# Designing a minibinder against FliL

A proline sits in a loop of the target, flanked by two aspartates, offering a small nonpolar ring amid charged neighbors. The target is the flagellar protein FliL from Botrimarina, possibly just one domain of it, and the binder is a 75-residue miniprotein.

Target sequence: MLSPAIHRLTLSAALAVIALGLPGCYNGEKLVEQVRKRAIRTRMDEVSLGSFRVTLPPSAETGDMTELDLEVYGEALRYRTSKLKRELKEKSFLIGDRTLRTLRQIQPEDLLDPDLAEIRQRLLEAINGVLDDQSIEAIGFNEVRLMRH

Starting binder: MLRLDQVEVWVRRIGGRAYAELYLAGFRPSADDAGLIARFDTFAELEAYMRREGILAPDENPHLIIKPYREDPDA

Here is the predicted structure of the unmutated complex.
Amino acid sequence: MLSPAIHRLTLSAALAVIALGLPGCYNGEKLVEQVRKRAIRTRMDEVSLGSFRVTLPPSAETGDMTELDLEVYGEALRYRTSKLKRELKEKSFLIGDRTLRTLRQIQPEDLLDPDLAEIRQRLLEAINGVLDDQSIEAIGFNEVRLMRH
Amino acid sequence: MLRLDQVEVWVRRIGGRAYAELYLAGFRPSADDAGLIARFDTFAELEAYMRREGILAPDENPHLIIKPYREDPDA
């Protein structure tokens, strides 16, 4: 059975450091196993955080109302996802409330960035703030719907 | 002339920067840019393009479905 291709991980600088650290110890099988175990522990899973629809207040300049509909997911380390999923179910109303409150604070300039980086960062902080381990590493969207009225 | 239901909006990351991209319906971001109509730095520029080209009527309220492109490092 072929080993997984560790080179798909972006660890180029770490490999250079490892090469400098191997004088006179020929325990390469243990080194490969530790690198493999670290790679398994760093695998990320996507965990659904739900779908949310908010209508922002009318713009003072145009009177336009913006409706935003988001399918949200979180990235978490795979080994943490079982506890995370349980906590998300247990705290589902609190997480939903914090998410909607955060989304209602969106400013028009936050929608200019195609990456929605400010929105993602604020959601990350709000949701992790109610989790025991702060186990979500990043927020992403499977779909974003933007409608102006 | 293209209409709003004949296009899709995607977000694509290139060199660490995110872009708003307009595609013919049924296409998604790819290395050969198949189906790509135009790329913009902001959604406002994309909306302005769609109004200028007649894809979005001047008095039409936009209903944009934006599908963020995701590159899965494990795929």
């Amino acid at each position: 059975m072929l080993s997984p291709a560790i080179h798909r991980l972006t660890l180029s600088a770490a490999l250079a450091v490892i090469a400098l650290g191997l004088p006179g110890c020929y325990n390469g099988e243990k080194l490969v196993e530790q690198v493999r175990k670290r790679a398994i522990r760093t695998r990320m899973d996507e965990v659904s955080l739900g779908s949310f629809r908010v209508t922002l207040p009318p713009s003072a300049e145009t009177g336009d109302m913006t409706e935003l509909d988001l399918e949200v997911y979180g990235e978490a380390l795979r080994y943490r996802t079982s506890k995370l999923k349980r906590e998300l179910k247990e705290k589902s109303f609190l997480i939903g409330d914090r998410t909607l409150r955060t989304l209602r604070q969106i400013q028009p300039e936050d929608l200019l960035d195609p990456d929605l980086a400010e929105i993602r960062q604020r959601l990350l902080e709000a949701i992790n703030g109610v989790l025991d381990d702060q186990s979500i590493e990043a927020i992403g969207f499977n779909e974003v719907r933007l409608m102006r009225h | 002339m293209l209409r709003l239901d004949q296009v899709e909006v995607w977000v694509r990351r290139i060199g660490g920067r995110a872009y708003a991209e307009l595609y013919l319906a049924g296409f998604r971001p790819s290395a050969d840019d198949a189906g790509l109509i135009a790329r913009f730095d902001t959604f406002a520029e994309l909306e302005a393009y769609m109004r200028r080209e007649g894809i979005l009527a001047p008095d039409e309220n936009p209903h944009l479905i934006i599908k963020p492109y995701r590159e899965d490092p494990d795929a």

The proline is the target's P114, and the starting binder gathers V11, A18, A20 and F43 around it. The binder's fourth strand also pairs with the target strand running from F141 to H149.

All structures and effects on binding here are computed, not measured in a laboratory. Each mutant is built on the best design so far, the incumbent, and compared with it.

## 1. A20→R

A20, on the binder's second strand, rests against the target's P114. With A20→R installed, the mutant is predicted to be an inferior binder. It has no reliable bound pose. A long, charged arginine probably cannot fit where a methyl group meets the proline ring.

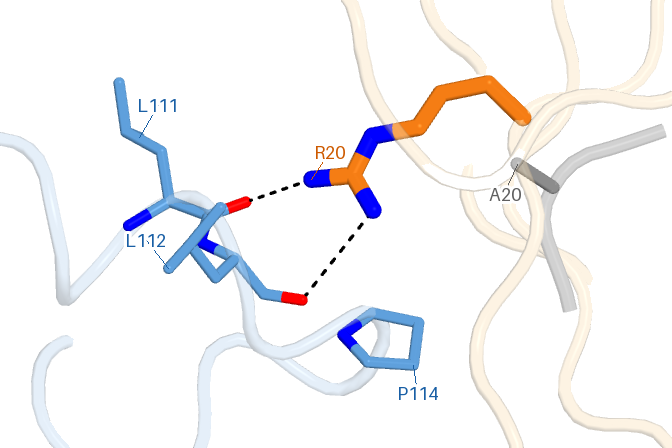
A20→R near the target's L111, L112 and P114, with the old side chain gray, the new one orange and target residues blue. Each close-up shows one of several predicted models, with close polar atoms joined by dashes; the text counts only contacts that most of the models share.

## 2. A18→E/I65→L

The binder's A18, on strand 2, touches the target's P114 and D115, while I65, on strand 4, lies against the target's E143 and R145. The prediction places this pair below the incumbent. No dependable pose emerges. Glutamate may be repelled by D115, and leucine favors strands less than β-branched isoleucine does, but the two effects cannot be separated.

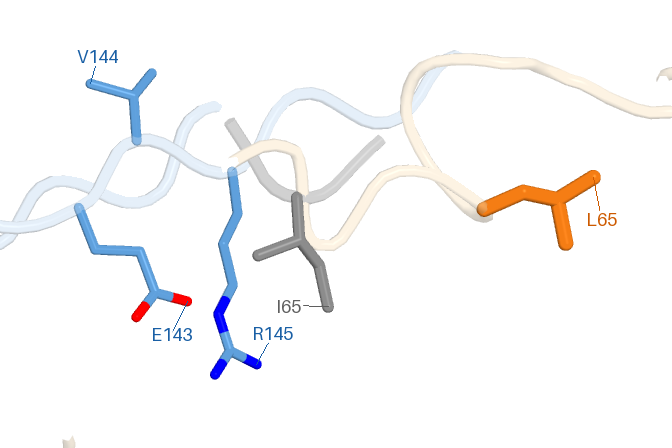
I65→L, overlaid on the earlier pose, with the target's E143, V144 and R145.

## 3. L64→D

L64, on the binder's fourth strand, forms a backbone hydrogen bond with the target's L146. After L64→D, the binder shows a loss in predicted affinity, and its placement becomes uncertain. Aspartate has the same backbone groups, so the side chain is the suspect: it is charged, a poor strand former, and may unsettle the packing that holds this strand in place.

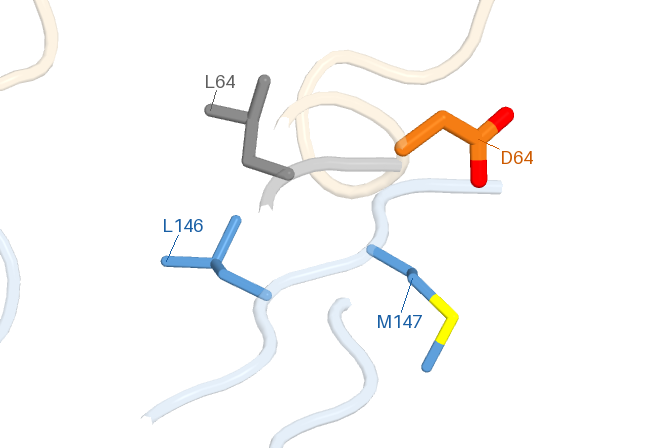
L64→D, overlaid on the earlier pose, beside the target's L146 and M147.

## 4. Y19→Q/A75→F

The binder's Y19, on strand 2, only grazes the target's P114, and its terminal A75 has no lasting partner on the target. Together, these substitutions have essentially no predicted effect. Q19 still grazes P114, and F75 now leans on the target's R38. A contact made by a flexible chain end may be worth little. The starting design remains the incumbent.

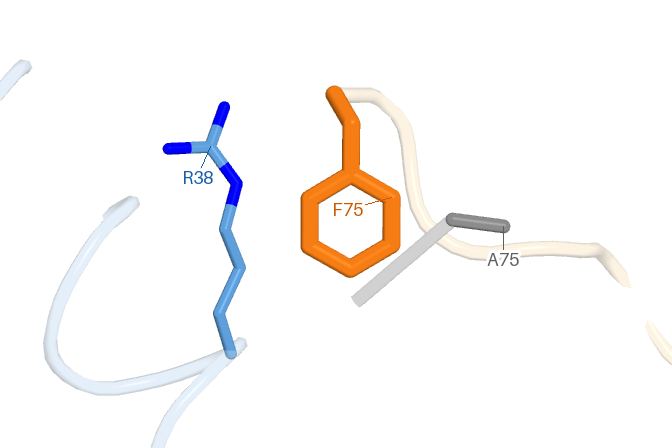
A75→F beside the target's R38, with the old binder overlaid on the new pose.

## 5. A18→Y/P68→H

The binder's A18 sits against the target's P114 and D115, and P68, on strand 4, meets the target's F141. With both replaced, the mutant is expected to be a poorer binder. Its position on the target is unresolved. Tyrosine could crowd the proline loop, or histidine could spoil a snug nonpolar contact with F141; either might suffice.

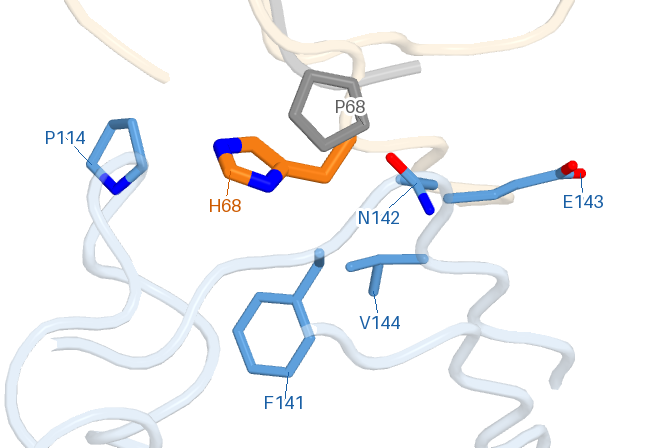
P68→H with the target's P114 and F141 through V144.

## 6. H63→A/L64→S

On the binder's fourth strand, H63 lies against the target's M147, and L64 hydrogen-bonds through its backbone to the target's L146. This mutant falls below the incumbent in predicted binding, with no trustworthy pose. Shrinking two neighbors plausibly removes both cover for M147 and support for the strand, though neither substitution can be singled out.

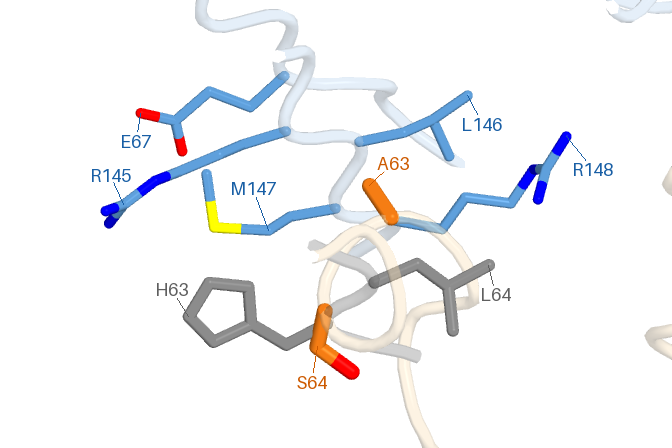
H63→A/L64→S, overlaid on the earlier pose, with the target's E67 and R145 through R148.

## 7. D41→A/P62→L

D41, in a binder loop, brushes the target's L112 and P114. P62, on strand 4, rests on the target's R148 and shares a backbone hydrogen bond with it. After these substitutions, the binder shows a large gain in predicted affinity and becomes the incumbent.

A41 and L62 keep the same contacts, so these do not explain the gain. Alanine may help by removing a charge beside a nonpolar patch, and leucine by letting the strand adopt a more regular shape. The credit belongs to the pair.

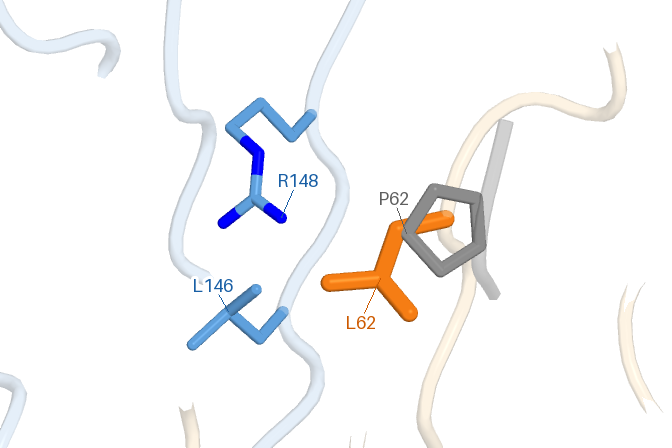
P62→L near the target's L146 and R148, with the old binder overlaid on the new pose.

## 8. E47→D/R70→E

E47, on the binder's first helix, forms a salt bridge with the target's R148. R70, in a binder loop, forms another with the target's E46, hydrogen-bonds to its Y73 and N142, and lies against Y73. The computed effect of this pair is strongly unfavorable, and no convincing pose survives. Both salt bridges are probably disturbed: one partner is shortened, and the other now carries the same charge as E46.

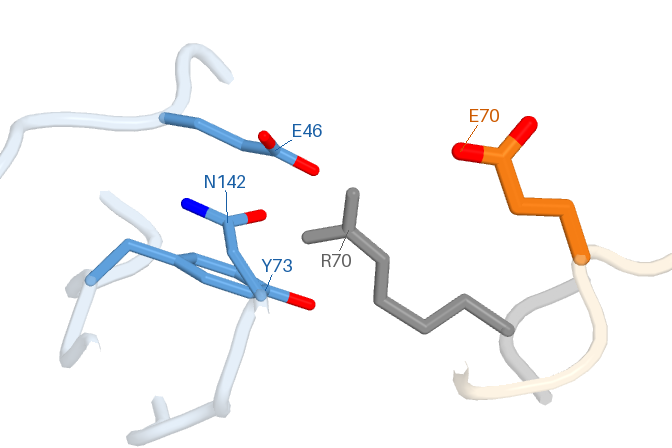
R70→E with the target's E46, Y73 and N142.

## 9. L64→W

The binder's L64 pairs with the backbone of the target's L146. With tryptophan installed, the mutant is predicted to be a far inferior binder. W64 keeps the hydrogen bond and adds packing against L146, but the binder's L62 loses its packing on the target's R148. The bulky ring may displace its neighbors. Taken with the aspartate result, this suggests that the position needs both nonpolar character and moderate size.

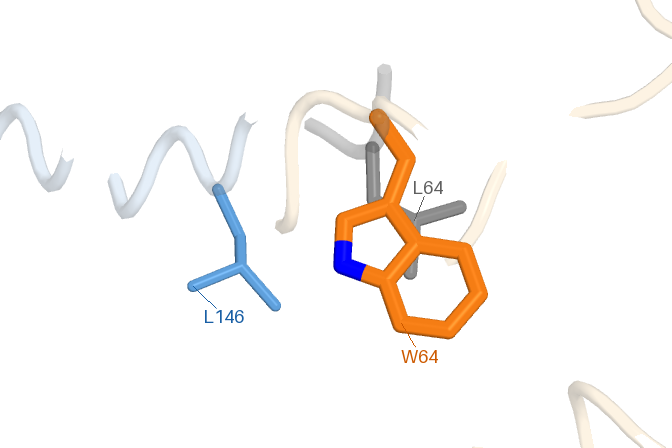
L64→W beside the target's L146.

## 10. R70→N

The binder's R70 engages the target's E46, Y73 and N142 at once. The prediction puts R70→N below the incumbent. N70 merely skims Y73, and new contacts, from the binder's F43 to the target's D113 and from P68 to the target's N142, do not compensate. Asparagine apparently lacks the reach and positive charge that let arginine serve three partners.

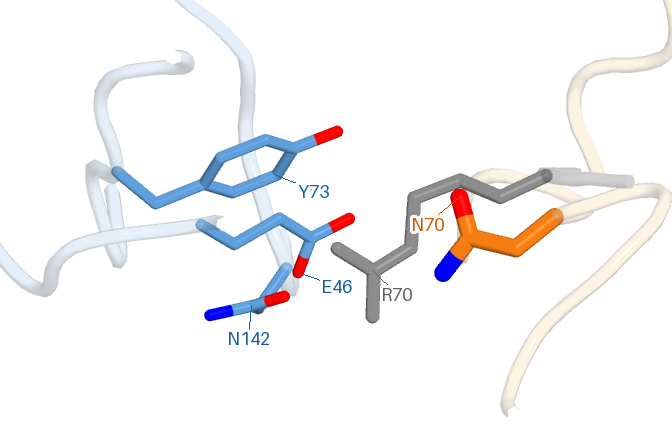
R70→N with the target's E46, Y73 and N142.

## 11. F43→L

F43, on the binder's first helix, covers the target's P114 and makes a backbone hydrogen bond with its L112. After F43→L, the binder shows a gain in predicted affinity and takes over as incumbent. L43 preserves both interactions, while the binder's A18 slips off P114. The contacts offer no clear explanation, although a smaller, more flexible nonpolar side chain may fit this loop more comfortably.

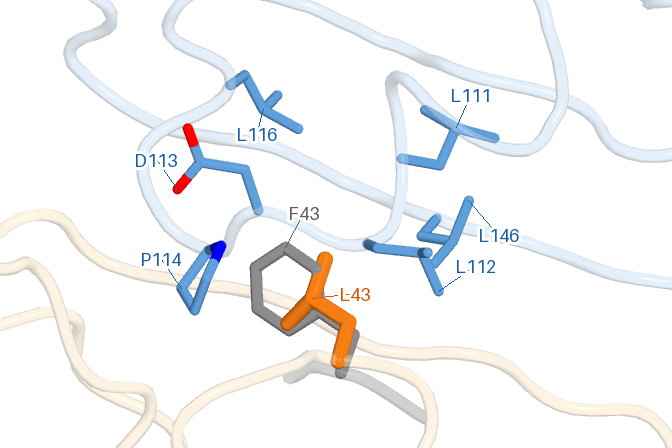
F43→L among the target's L111, L112, D113, P114, L116 and L146.

## 12. H63→F

The binder's H63 rests on the target's M147. Exchanging it for phenylalanine is predicted to be neutral, and the incumbent stays. F63 lies on M147 just as histidine does, suggesting that a greasier ring alone adds little here.

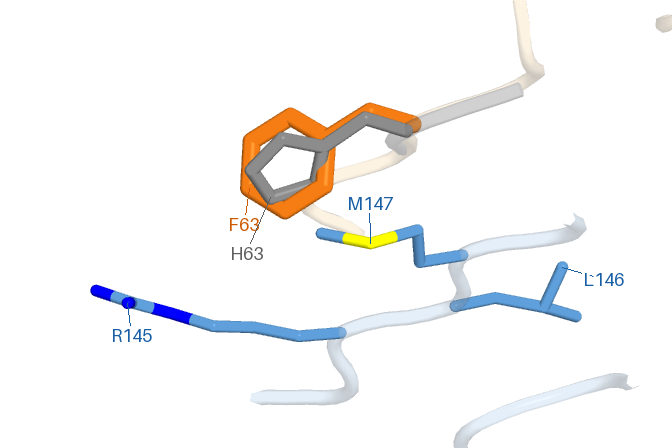
H63→F with the target's R145, L146 and M147.

## 13. E47→D

The binder's E47 pairs its charge with the target's R148. With E47→D installed alone, the mutant is expected to be a weaker binder. The salt bridge persists, and the binder's N61 and P68 gain packing on the target's R148 and N142, respectively, so lost contacts are not the explanation. The shorter aspartate may strain the bridge, and it is also less suited to a helix.

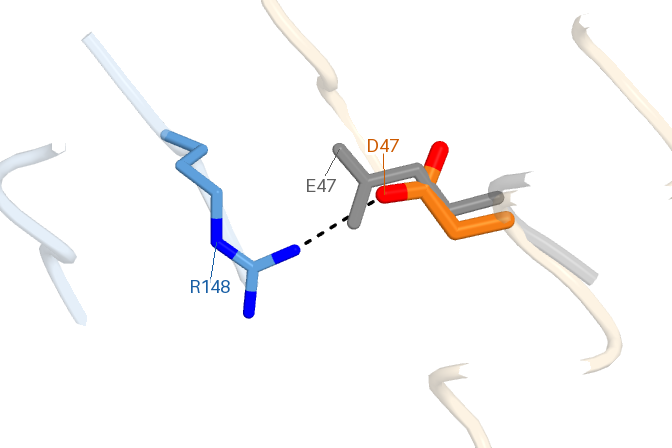
E47→D beside the target's R148.

## 14. A44→V/H63→N

A44, on the binder's first helix, makes glancing contact with the target's L112, and H63 lies on the target's M147. The prediction places this mutant level with the incumbent, which is retained. V44 now packs against L112, N63 keeps M147 and hydrogen-bonds to the target's R145, and the binder's P68 reaches the target's N142. These additions may be minor, or offset by costs such as placing valine in a helix.

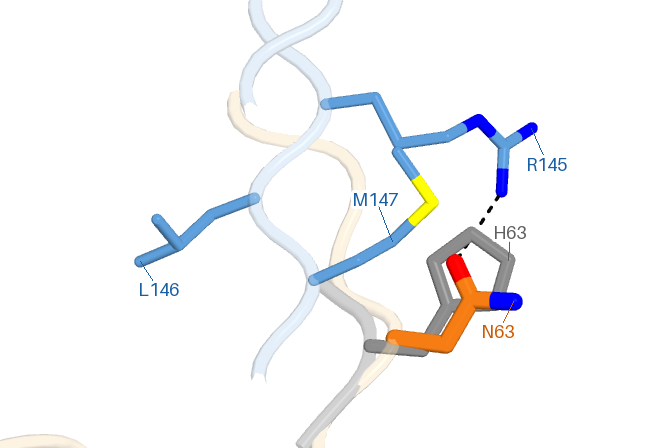
H63→N with the target's R145, L146 and M147.

## 15. I65→Y

The binder's I65 lies across the target's E143 and R145. After I65→Y, the binder shows a large loss in predicted affinity and cannot be placed with confidence. Tyrosine is generally comfortable in strands, so shape is the likelier problem. The leucine mutant, though it carried a second substitution, is also consistent with a preference for a compact, β-branched residue.

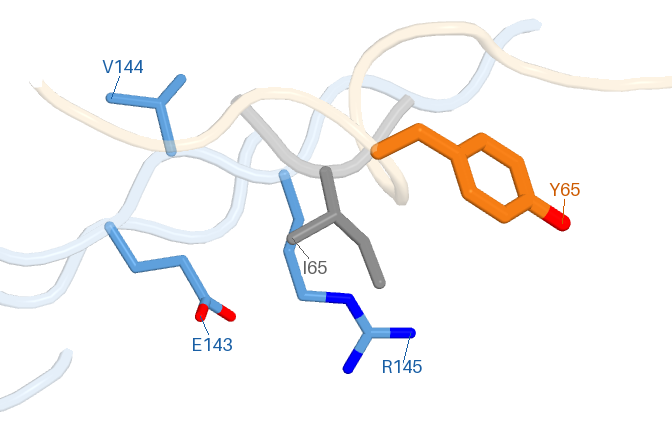
I65→Y, overlaid on the earlier pose, with the target's E143, V144 and R145.

## 16. H63→Y/K67→R

On the binder's fourth strand, H63 contacts the target's M147, while K67 has no persistent target contact. The computed effect of the pair is favorable, and this mutant becomes the incumbent.

Y63 keeps M147 and hydrogen-bonds to the target's R145, while R67 lightly touches the target's E143. Tyrosine may succeed by combining a ring with a polar group, since neither phenylalanine nor the asparagine-containing mutant brought a gain. However, R67 could also contribute, and neither is tested alone.

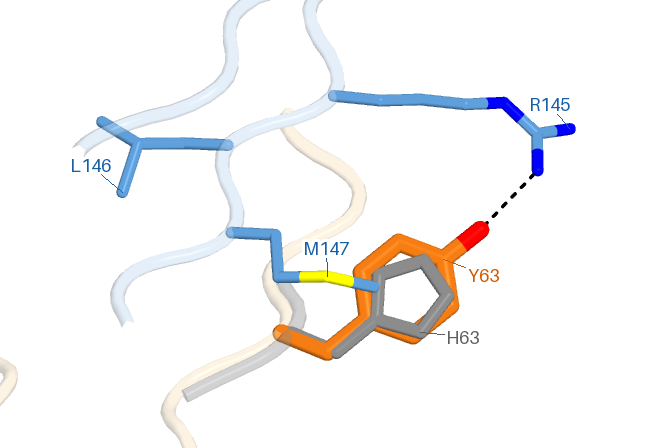
H63→Y with the target's R145, L146 and M147.

## The final design

The best design carries D41→A/F43→L/P62→L/H63→Y/K67→R. It is predicted to bind far better than the starting design, with a confidently modelled interface.

Final binder: MLRLDQVEVWVRRIGGRAYAELYLAGFRPSADDAGLIARFATLAELEAYMRREGILAPDENLYLIIRPYREDPDA

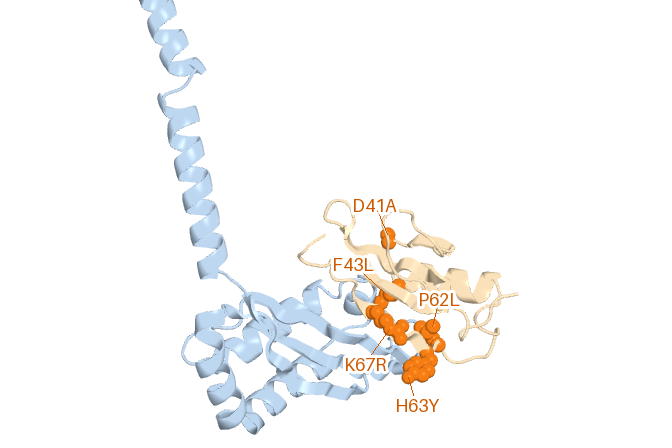
The final complex, with the target pale blue, the binder pale orange and side chains that differ from the start as orange spheres.

## What this target wants

The predictions favor a well-supported binder strand whose positions 62, 64 and 66 pair with the backbone of the target's R148, L146 and V144. They favor leucine at 64 and isoleucine at 65, and retain proline at 68 against the target's F141. Leucine at 62 is favored together with alanine at 41, as is tyrosine at 63 with arginine at 67.

Around the target's P114, the models prefer modest nonpolar side chains: alanine at binder position 20 and leucine at 43, alongside the retained V11 and A18. Long charged side chains suit the edges, with the binder's E47 reaching the target's R148 and R70 reaching E46, Y73 and N142. The binder's R13 also pairs with the target's D115, but is never varied.

The predictions argue against arginine at 20, aspartate or tryptophan at 64, tyrosine at 65, and shorter side chains at 47 and 70. Extra contacts alone do not assure better predicted binding; keeping the strand pairing and a close fit around the proline appears to matter more.